The target was the biotin synthesis protein BioG from Desulfurella.

Target sequence: MTFISGWAGFREIFDKIPQKSQFFIPFVDFRPDQISDILSLEDNLLIGWSLGAHLILKYSFYVKAKKVLLLAPFLYFCDFVNKRILDRMILAFERDKSKVVSEFLKNIGAVNYTKVIPDSFIPDSLKEGLEFLKTSRVEKFEKKENYFCVCAKHDFLKLSGACFDICKNPIIIDSNHFFSEVLIEHIIKKLY

Starting minibinder sequence: MSEGERERERRERERRVLRLLIPQAIRYVGASYTILSDFVEEVLRGGGLDPEEVRRTFEEKLEKLIRLMEKLRELIEEYLRL

Predicted starting complex, target first:
């Protein structure tokens, strides 16, 4: 199982998924121009969350996984989140990256994480991830039978509508932008 | 393409993925070491910390560092095996 996380989707906000998977954090473990080898891994299941889901869609040509699960996907982030919000977030990140990351994780419902992520675990390259969200676009995605979408009903980022442009039969779940591992494991079991 | 060529291509791809993971594993070890070092400096500088809480906190931070070092070793060993 390969798991491509979202922006600031550190291993620490999960419990067992990082141990059970080849787990990758965009702009921490890799940059988008390094993604082809990750997507070409021959795996039964590829999971992308948020920015990770977007990258799978953008580079889907390289995907060799049998099934693809997209959690809170989008074609263009700024269809739902104003660029000015990202600009303010980038400026705030430059001043206090731990505060920005902690507030973001709290707002998206990463409530199982009670410890502040230390400043030393937060690379400056996460700022590049916010710049990337401002400009990265998938113009149109041809819906595929082995791609499955899940969107959050109470998504803090309000991305719930994006699933309908991406997958044939998207599932909307009673969750915030962060999906608990219990929900993720339940969804995985239903794919098989 | 032959079966041997497919296997070689798979191994080379796995090596390239490990080249992405190993630098990050090193960074996590370094960050965890910094956190432990800062905690030890705090303990040595100040009285008034509860000895039982200090021991528990030290053990937690040390255990995390050891796990991160073990993960780094596993990644390096796999890279060298391929």
């Amino acid at each position: 199982m390969t798991f491509i996380s979202g922006w600031a989707g550190f291993r620490e906000i999960f419990d067992k998924i990082p141990q059970k998977s080849q787990f990758f954090i965009p702009f921490v473990d890799f940059r988008p121009d390094q993604i082809s080898d990750i997507l070409s891994l021959e795996d039964n299941l590829l999971i992308g969350w948020s920015l990770g889901a977007h990258l799978i869609l953008k580079y889907s040509f390289y995907v060799k996984a049998k099934k693809v699960l997209l959690l809170a996907p989008f074609l263009y982030f700024c269809d739902f989140v104003n660029k000015r919000i990202l600009d303010r977030m980038i400026l705030a990140f430059e001043r206090d990256k731990s505060k920005v990351v902690s507030e973001f994780l709290k707002n998206i419902g990463a409530v199982n994480y009670t410890k502040v992520i230390p400043d030393s675990f937060i690379p400056d390259s996460l700022k590049e991830g916010l710049e990337f969200l401002k400009t990265s676009r998938v113009e149109k995605f041809e819906k595929k039978e082995n791609y499955f979408c899940v969107c959050a009903k109470h998504d803090f980022l309000k991305l719930s509508g994006a699933c309908f442009d991406i997958c044939k039969n998207p599932i909307i779940i009673d969750s915030n932008h962060f999906f608990s591992e219990v929900l993720i494991e339940h969804i995985i079991k239903k794919l098989y | 393409m032959s079966e041997g060529e497919r296997e070689r291509e798979r191994r080379e791809r796995e090596r390239r993925v490990l080249r992405l993971l190993i630098p990050q594993a090193i960074r996590y070890v370094g960050a965890s070491y910094t956190i432990l070092s800062d905690f030890v400096e705090e303990v040595l500088r100040g009285g008034g910390l509860d000895p039982e809480e200090v021991r528990r906190t030290f053990e937690e931070k040390l255990e995390k560092l050891i796990r991160l070092m073990e993960k780094l070793r596993e990644l390096i060993e796999e890279y060298l095996r391929l």

All structures and outcomes here were computed, and none was confirmed by experiment.

## Variant 1: R13D+Y28R

The R13D+Y28R mutant showed diminished predicted binding relative to the starting design, which remained the current lead. On the binder's first helix, Arg13 had rested against target Asp37 and Ser40, close to the like charge of target Lys64. Binder Tyr28 had hydrogen-bonded to target Arg11 and leaned on both that residue and Phe121.

The variant could not be placed reliably, so its contacts were unknown. An aspartate near target Asp37 and an arginine near target Arg11 could each cause repulsion, but the two effects could not be separated.

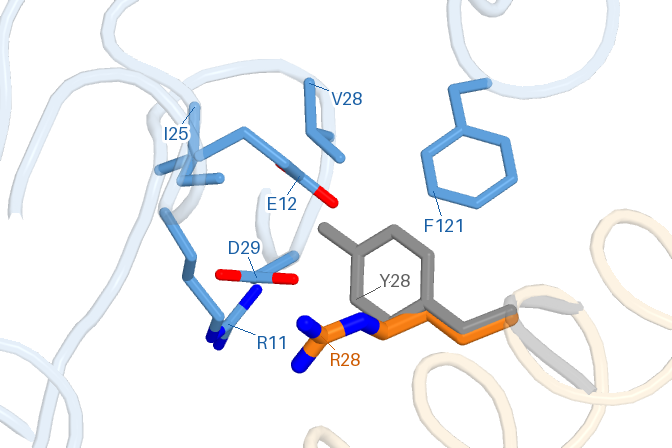
Y28R overlaid on the earlier pose, with the old side chain gray, the new one orange and target residues, including Arg11 and Phe121, blue. The close-ups each come from a single predicted structure, whose polar contacts are dashed; only those that persist from model to model count as bonds in the text.

## Variant 2: L21Y+S32F

Predicted affinity was compromised for L21Y+S32F, and the pair was dropped. In the first helix, binder Leu21 had made a hydrophobic contact with target Phe24, while binder Ser32 only grazed target Phe121. No dependable binding mode emerged with aromatic rings at both positions. Either ring may have been too bulky for the space available.

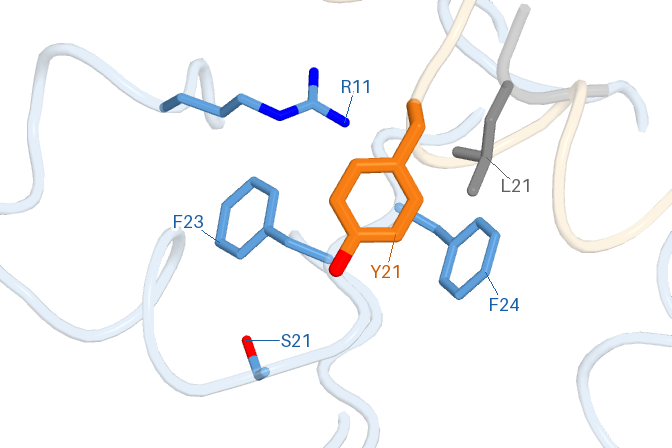
L21Y superimposed on the earlier pose, with target Arg11, Phe23 and Phe24.

## Variant 3: K71R

When K71R was modeled, the complex was essentially unaffected, and the current lead kept its lysine. Neither side chain at this position in the binder's second helix held a persistent contact with the target. Elsewhere, binder Gln24 gained a hydrogen bond to target Asp29, and binder Leu20 lost its contact with target Gln34, with no evident net benefit.

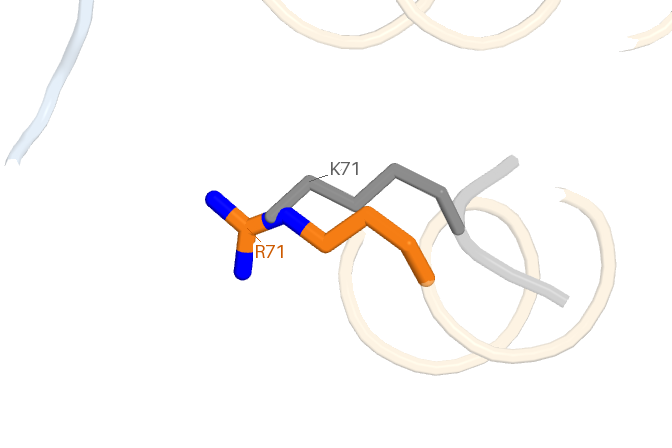
K71R, with no target residue near enough to be drawn.

## Variant 4: E60D

Predicted binding was about preserved in the E60D mutant, which was not carried forward. Glu60, on the binder's second helix, had formed a salt bridge with target Lys115. Aspartate carries the same charge on a side chain one carbon shorter, and it made no lasting contact. Since the bridge disappeared at little cost, it probably contributed little to this interface.

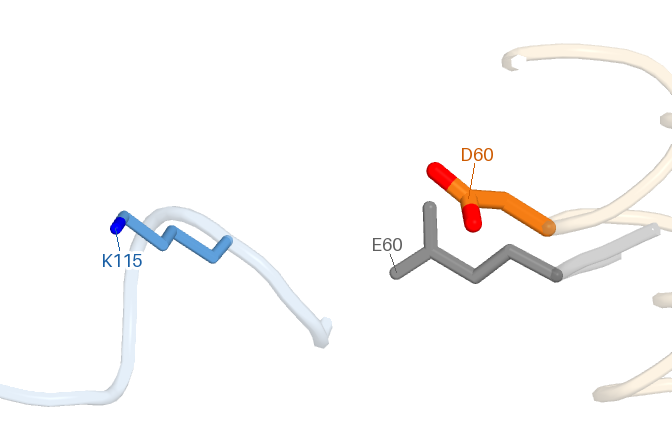
E60D beside target Lys115.

## Variant 5: R16P

For R16P, computed affinity was compromised, and the current lead stood. Arg16, in the binder's first helix, had lain against target Asp37 and formed a salt bridge with it. The proline variant had no well-defined position on the target. Proline removes the charge and also lacks the backbone NH needed for helical hydrogen bonding, so the lost bridge, a distorted helix or both could have been responsible.

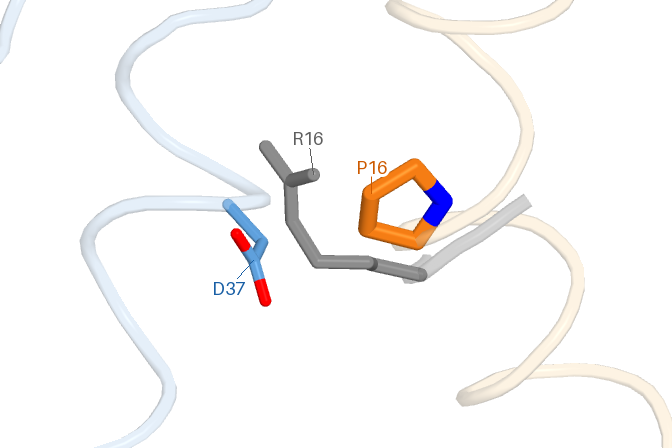
R16P beside target Asp37.

## Variant 6: R13V+Q24V

Introducing R13V+Q24V destabilized the modeled complex, and neither mutation was kept. Binder Arg13 had contacted target Asp37 and Ser40. Further along the same helix, Gln24 had hydrogen-bonded to the backbone of target Val28 and touched target Asp29.

The variant's placement was too uncertain to yield contacts. Valine cannot form glutamine's side-chain hydrogen bond and is less suited to a helix than either original residue. Both are plausible costs, although neither mutation was tested alone.

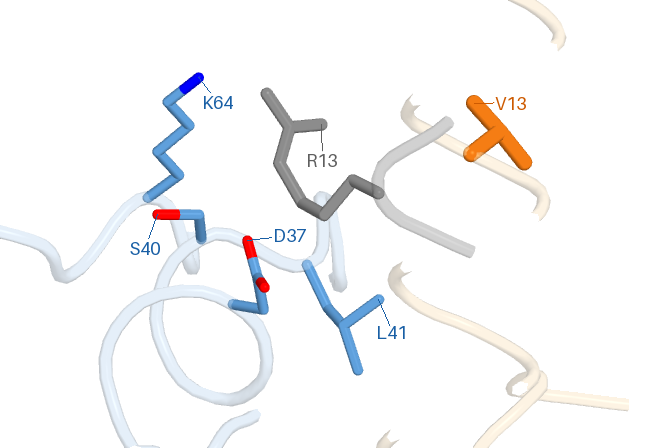
R13V overlaid on the earlier pose, among target Asp37, Ser40, Leu41 and Lys64.

## Variant 7: R13I+A31I

The R13I+A31I mutant showed greatly enhanced predicted binding and became the current lead. Binder Ile13 kept the packing against target Asp37 and Ser40 without placing a positive charge near target Lys64. At binder position 31, also in the first helix, isoleucine met target Phe121 as alanine had, but with a larger nonpolar side chain.

Other contacts shifted too. Binder Gln24 now hydrogen-bonded to target Asp29 and the backbone of target Phe23, binder Arg27 settled against target Val28, and binder Leu20 left target Gln34. Relief of repulsion and fuller coverage of the Phe121 ring are both reasonable explanations, but the gain could be assigned only to the pair.

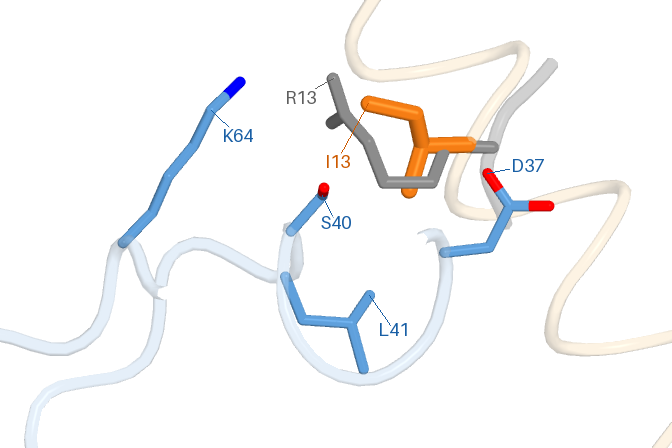
R13I with target Asp37, Ser40, Leu41 and Lys64.

## Variant 8: R16M

Expected affinity for R16M was severely compromised relative to the new lead, so Arg16 stayed. That binder arginine had still been packed against target Asp37 and paired with its charge, whereas the methionine variant found no convincing docking position. Methionine resembles the long, flexible stem of arginine but is neutral, which suggested that the stem alone was insufficient.

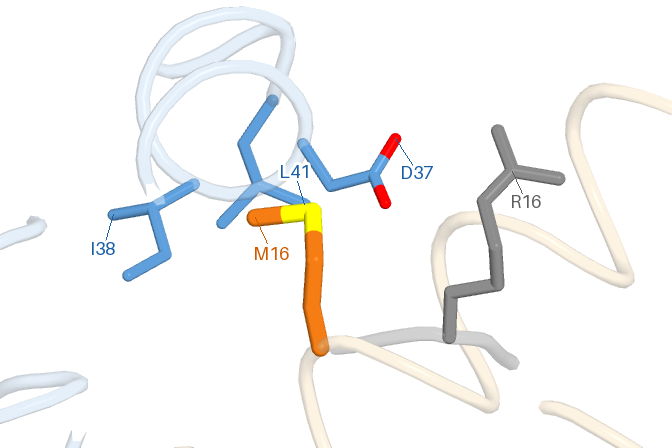
R16M superimposed on the earlier pose, near target Asp37, Ile38 and Leu41.

## Variant 9: R16N

When R16N was modeled, the complex was strongly destabilized, and the mutation was set aside. Binder Asn16 still touched target Asp37, but a hydrogen bond replaced the salt bridge. Binder Val17 gained a contact with target Ile38, while binder Arg27 and Thr34 lost their packing against target Val28 and Phe121, respectively. A short, neutral hydrogen-bond donor apparently could not substitute for the reach and charge of arginine.

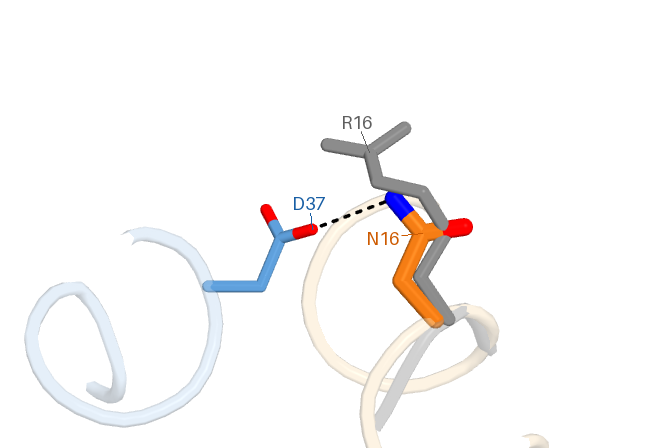
R16N next to target Asp37.

## Variant 10: V17M

Predicted binding was sharply diminished in the V17M mutant, and the current lead kept valine. Val17, in the binder's first helix, had sat against target Phe24, Asp37 and Leu41. Methionine retained those partners and also reached target Ile38.

However, binder Arg10 lost its salt bridge with target Glu42, and binder Ile13 came away from target Asp37 and Ser40. The longer side chain may have wedged this end of the helix off the surface. A contact gained at the mutated position has to be weighed against what its neighbors lose.

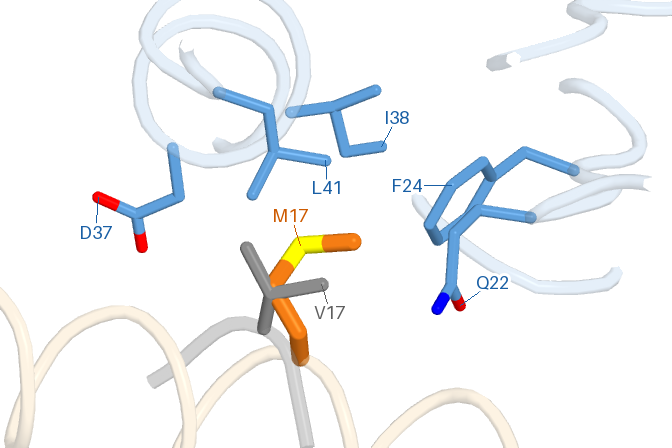
V17M among target Phe24, Asp37, Ile38 and Leu41.

## Variant 11: G30E+I31L

Computed affinity was compromised for G30E+I31L, and the pair was not retained. In the first helix, binder Gly30 had only brushed target Phe121, and glutamate found no consistent partner there. Binder Leu31 kept isoleucine's contact with Phe121 and added target Pro118.

Around them, binder Tyr28 gained packing against Phe121, binder Thr34 lost it, and binder Arg27 parted from target Val28. Leucine's different branching may have unsettled this patch, but an effect of the new negative charge could not be excluded.

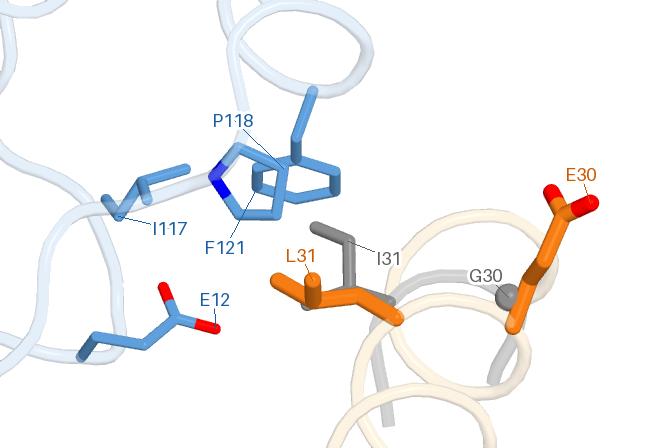
G30E+I31L with target Glu12, Ile117, Pro118 and Phe121.

## Variant 12: Q24M+G30K

With Q24M+G30K, the modeled complex was greatly destabilized, leaving the current lead in place. Binder Gln24 had hydrogen-bonded to target Asp29 and the Phe23 backbone, while binder Gly30 lay at the edge of target Phe121. No trustworthy arrangement was obtained for the variant.

Methionine lacks the amide that made those bonds, and lysine adds bulk and charge where there had been no side chain. Together with variant 6, this hinted that Gln24 mattered, though a second mutation clouded both comparisons.

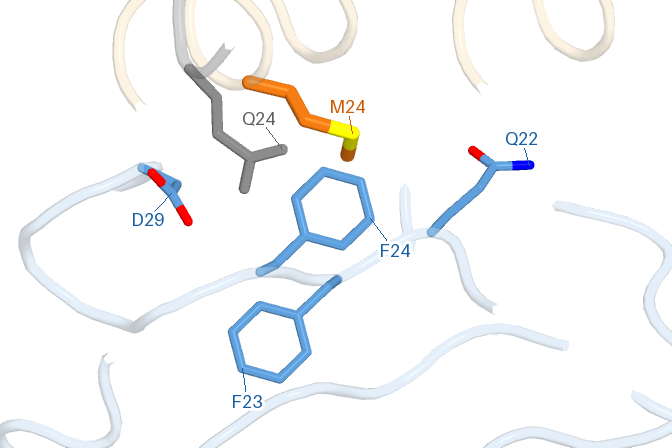
Q24M overlaid on the earlier pose, near target Phe23, Phe24 and Asp29.

## Variant 13: R27G

The R27G mutant showed greatly diminished predicted binding and was discarded. Arg27, on the binder's first helix, had lain across target Val28 and Phe121 and hydrogen-bonded to the Phe121 backbone. With glycine, the binder's position became uncertain. Glycine has no side chain to supply these interactions and tends to loosen helices, and either property could explain the loss.

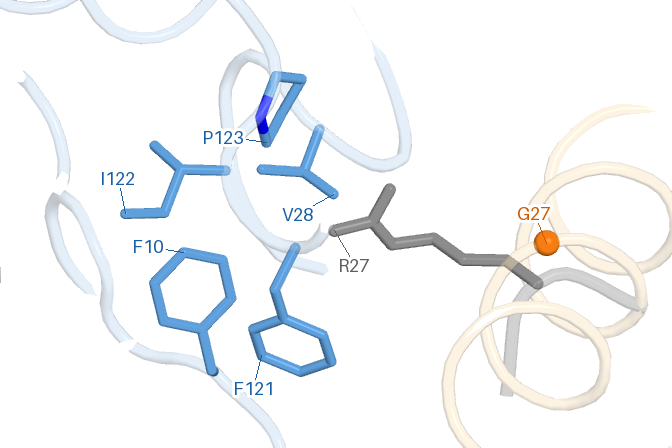
R27G with nearby target residues, including Val28 and Phe121.

## Variant 14: R16Y

For R16Y, predicted affinity was severely compromised, and arginine was again retained. The mutation removed the binder's charged partner for target Asp37, and no reliable complex resulted. Tyrosine offers a broad ring and a hydroxyl group but no positive charge. Proline, methionine, asparagine and tyrosine differ widely in shape, so the missing salt bridge was the simplest explanation common to them all.

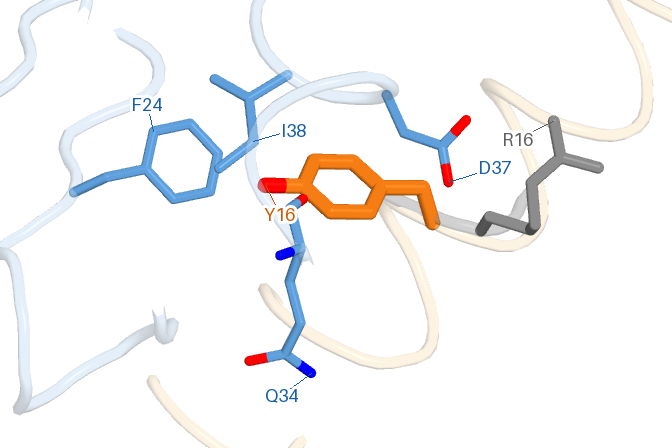
R16Y superimposed on the earlier pose, with target Phe24, Gln34, Asp37 and Ile38.

## Variant 15: L68D

When L68D was modeled, the complex was stabilized, and the mutation joined R13I+A31I in the current lead. Leu68, on the binder's second helix, had made only glancing contact with target Arg11, whereas aspartate formed a salt bridge with it. Binder Arg27 also gained a salt bridge with target Asp29, giving up its contact with target Val28 and its bond to the Phe121 backbone. The benefit probably came from replacing a marginal nonpolar contact with a complementary charge.

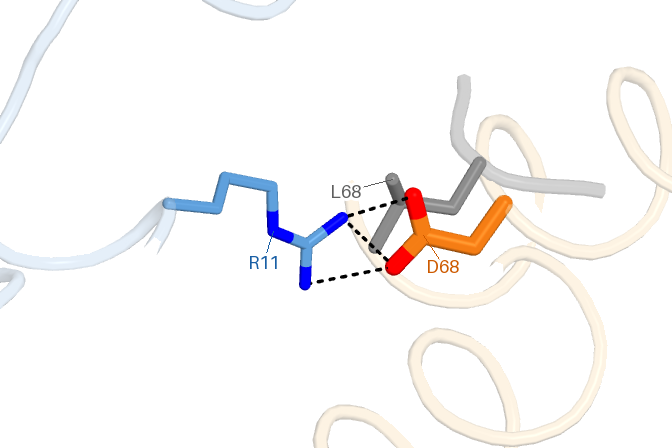
L68D beside target Arg11.

## Variant 16: K71R

On this background, the K71R mutant showed enhanced predicted binding and became the current lead. Neither lysine nor arginine at binder position 71 engaged the target consistently, and the only added contact was a distant one, between binder Arg10 and target Leu41. The contacts did not clearly explain the gain. The same mutation had been neutral in variant 3, so its effect may have depended on the mutations adopted since.

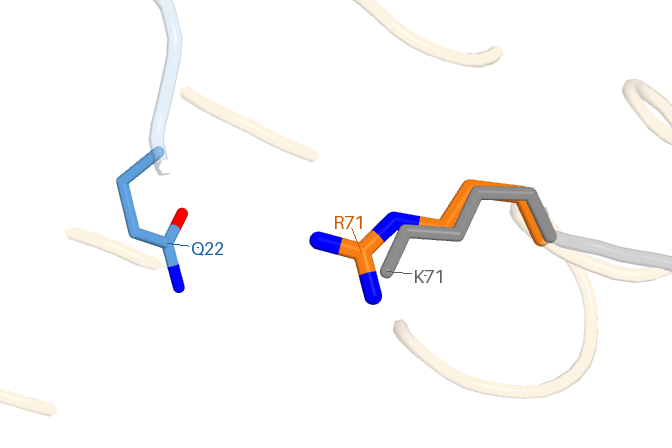
K71R, with no target residue within drawing range.

## What the predictions favored

The best design overall carried R13I+A31I+L68D+K71R. It was predicted to bind far better than the starting design, with a confidently modeled interface.

Final sequence: MSEGERERERREIERRVLRLLIPQAIRYVGISYTILSDFVEEVLRGGGLDPEEVRRTFEEKLEKLIRDMERLRELIEEYLRL

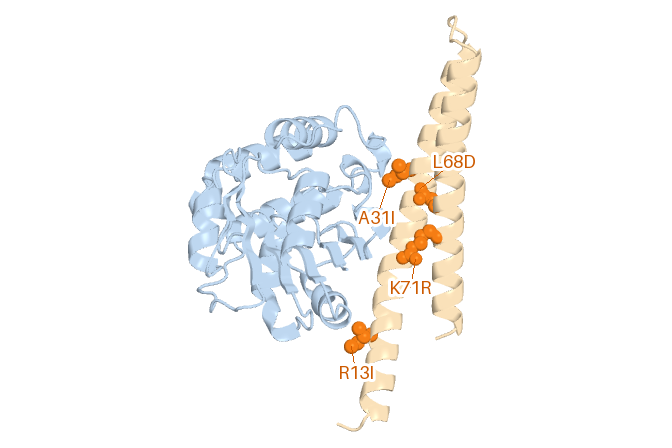
The whole final complex, with the target pale blue, the binder pale orange and the side chains of R13I+A31I+L68D+K71R as orange spheres.

The binder's first helix carried most of the interface. Around target Phe24, Ile38 and Leu41, the predictions favored aliphatic side chains, namely binder Ile13, Val17, Leu20 and Leu21, with position 17 kept compact. Binder Ile31, Thr34 and Ile35 covered a second nonpolar patch formed by target Ile117, Pro118 and Phe121. The isoleucines at 13 and 31 were supported as a pair, while positions 20, 34 and 35 were never varied.

Among polar contacts, the clearest preference was for binder Arg16 opposite target Asp37. The predictions also favored an acidic residue at binder position 68 facing target Arg11, an arginine at 27 beside target Val28 and, less certainly, a glutamine at 24 bonding to target Asp29 and the Phe23 backbone. Binder Arg10 paired with target Asp43 in the final model, and binder Arg71 was favored there without a direct contact.

The predictions argued against neutral residues at binder position 16, a longer side chain at 17 and glycine at 27. With the caution due to paired mutations, they also disfavored aromatic rings at 21 and 32, nonpolar replacements at 24, and new charges matching those of target Asp37 and Arg11.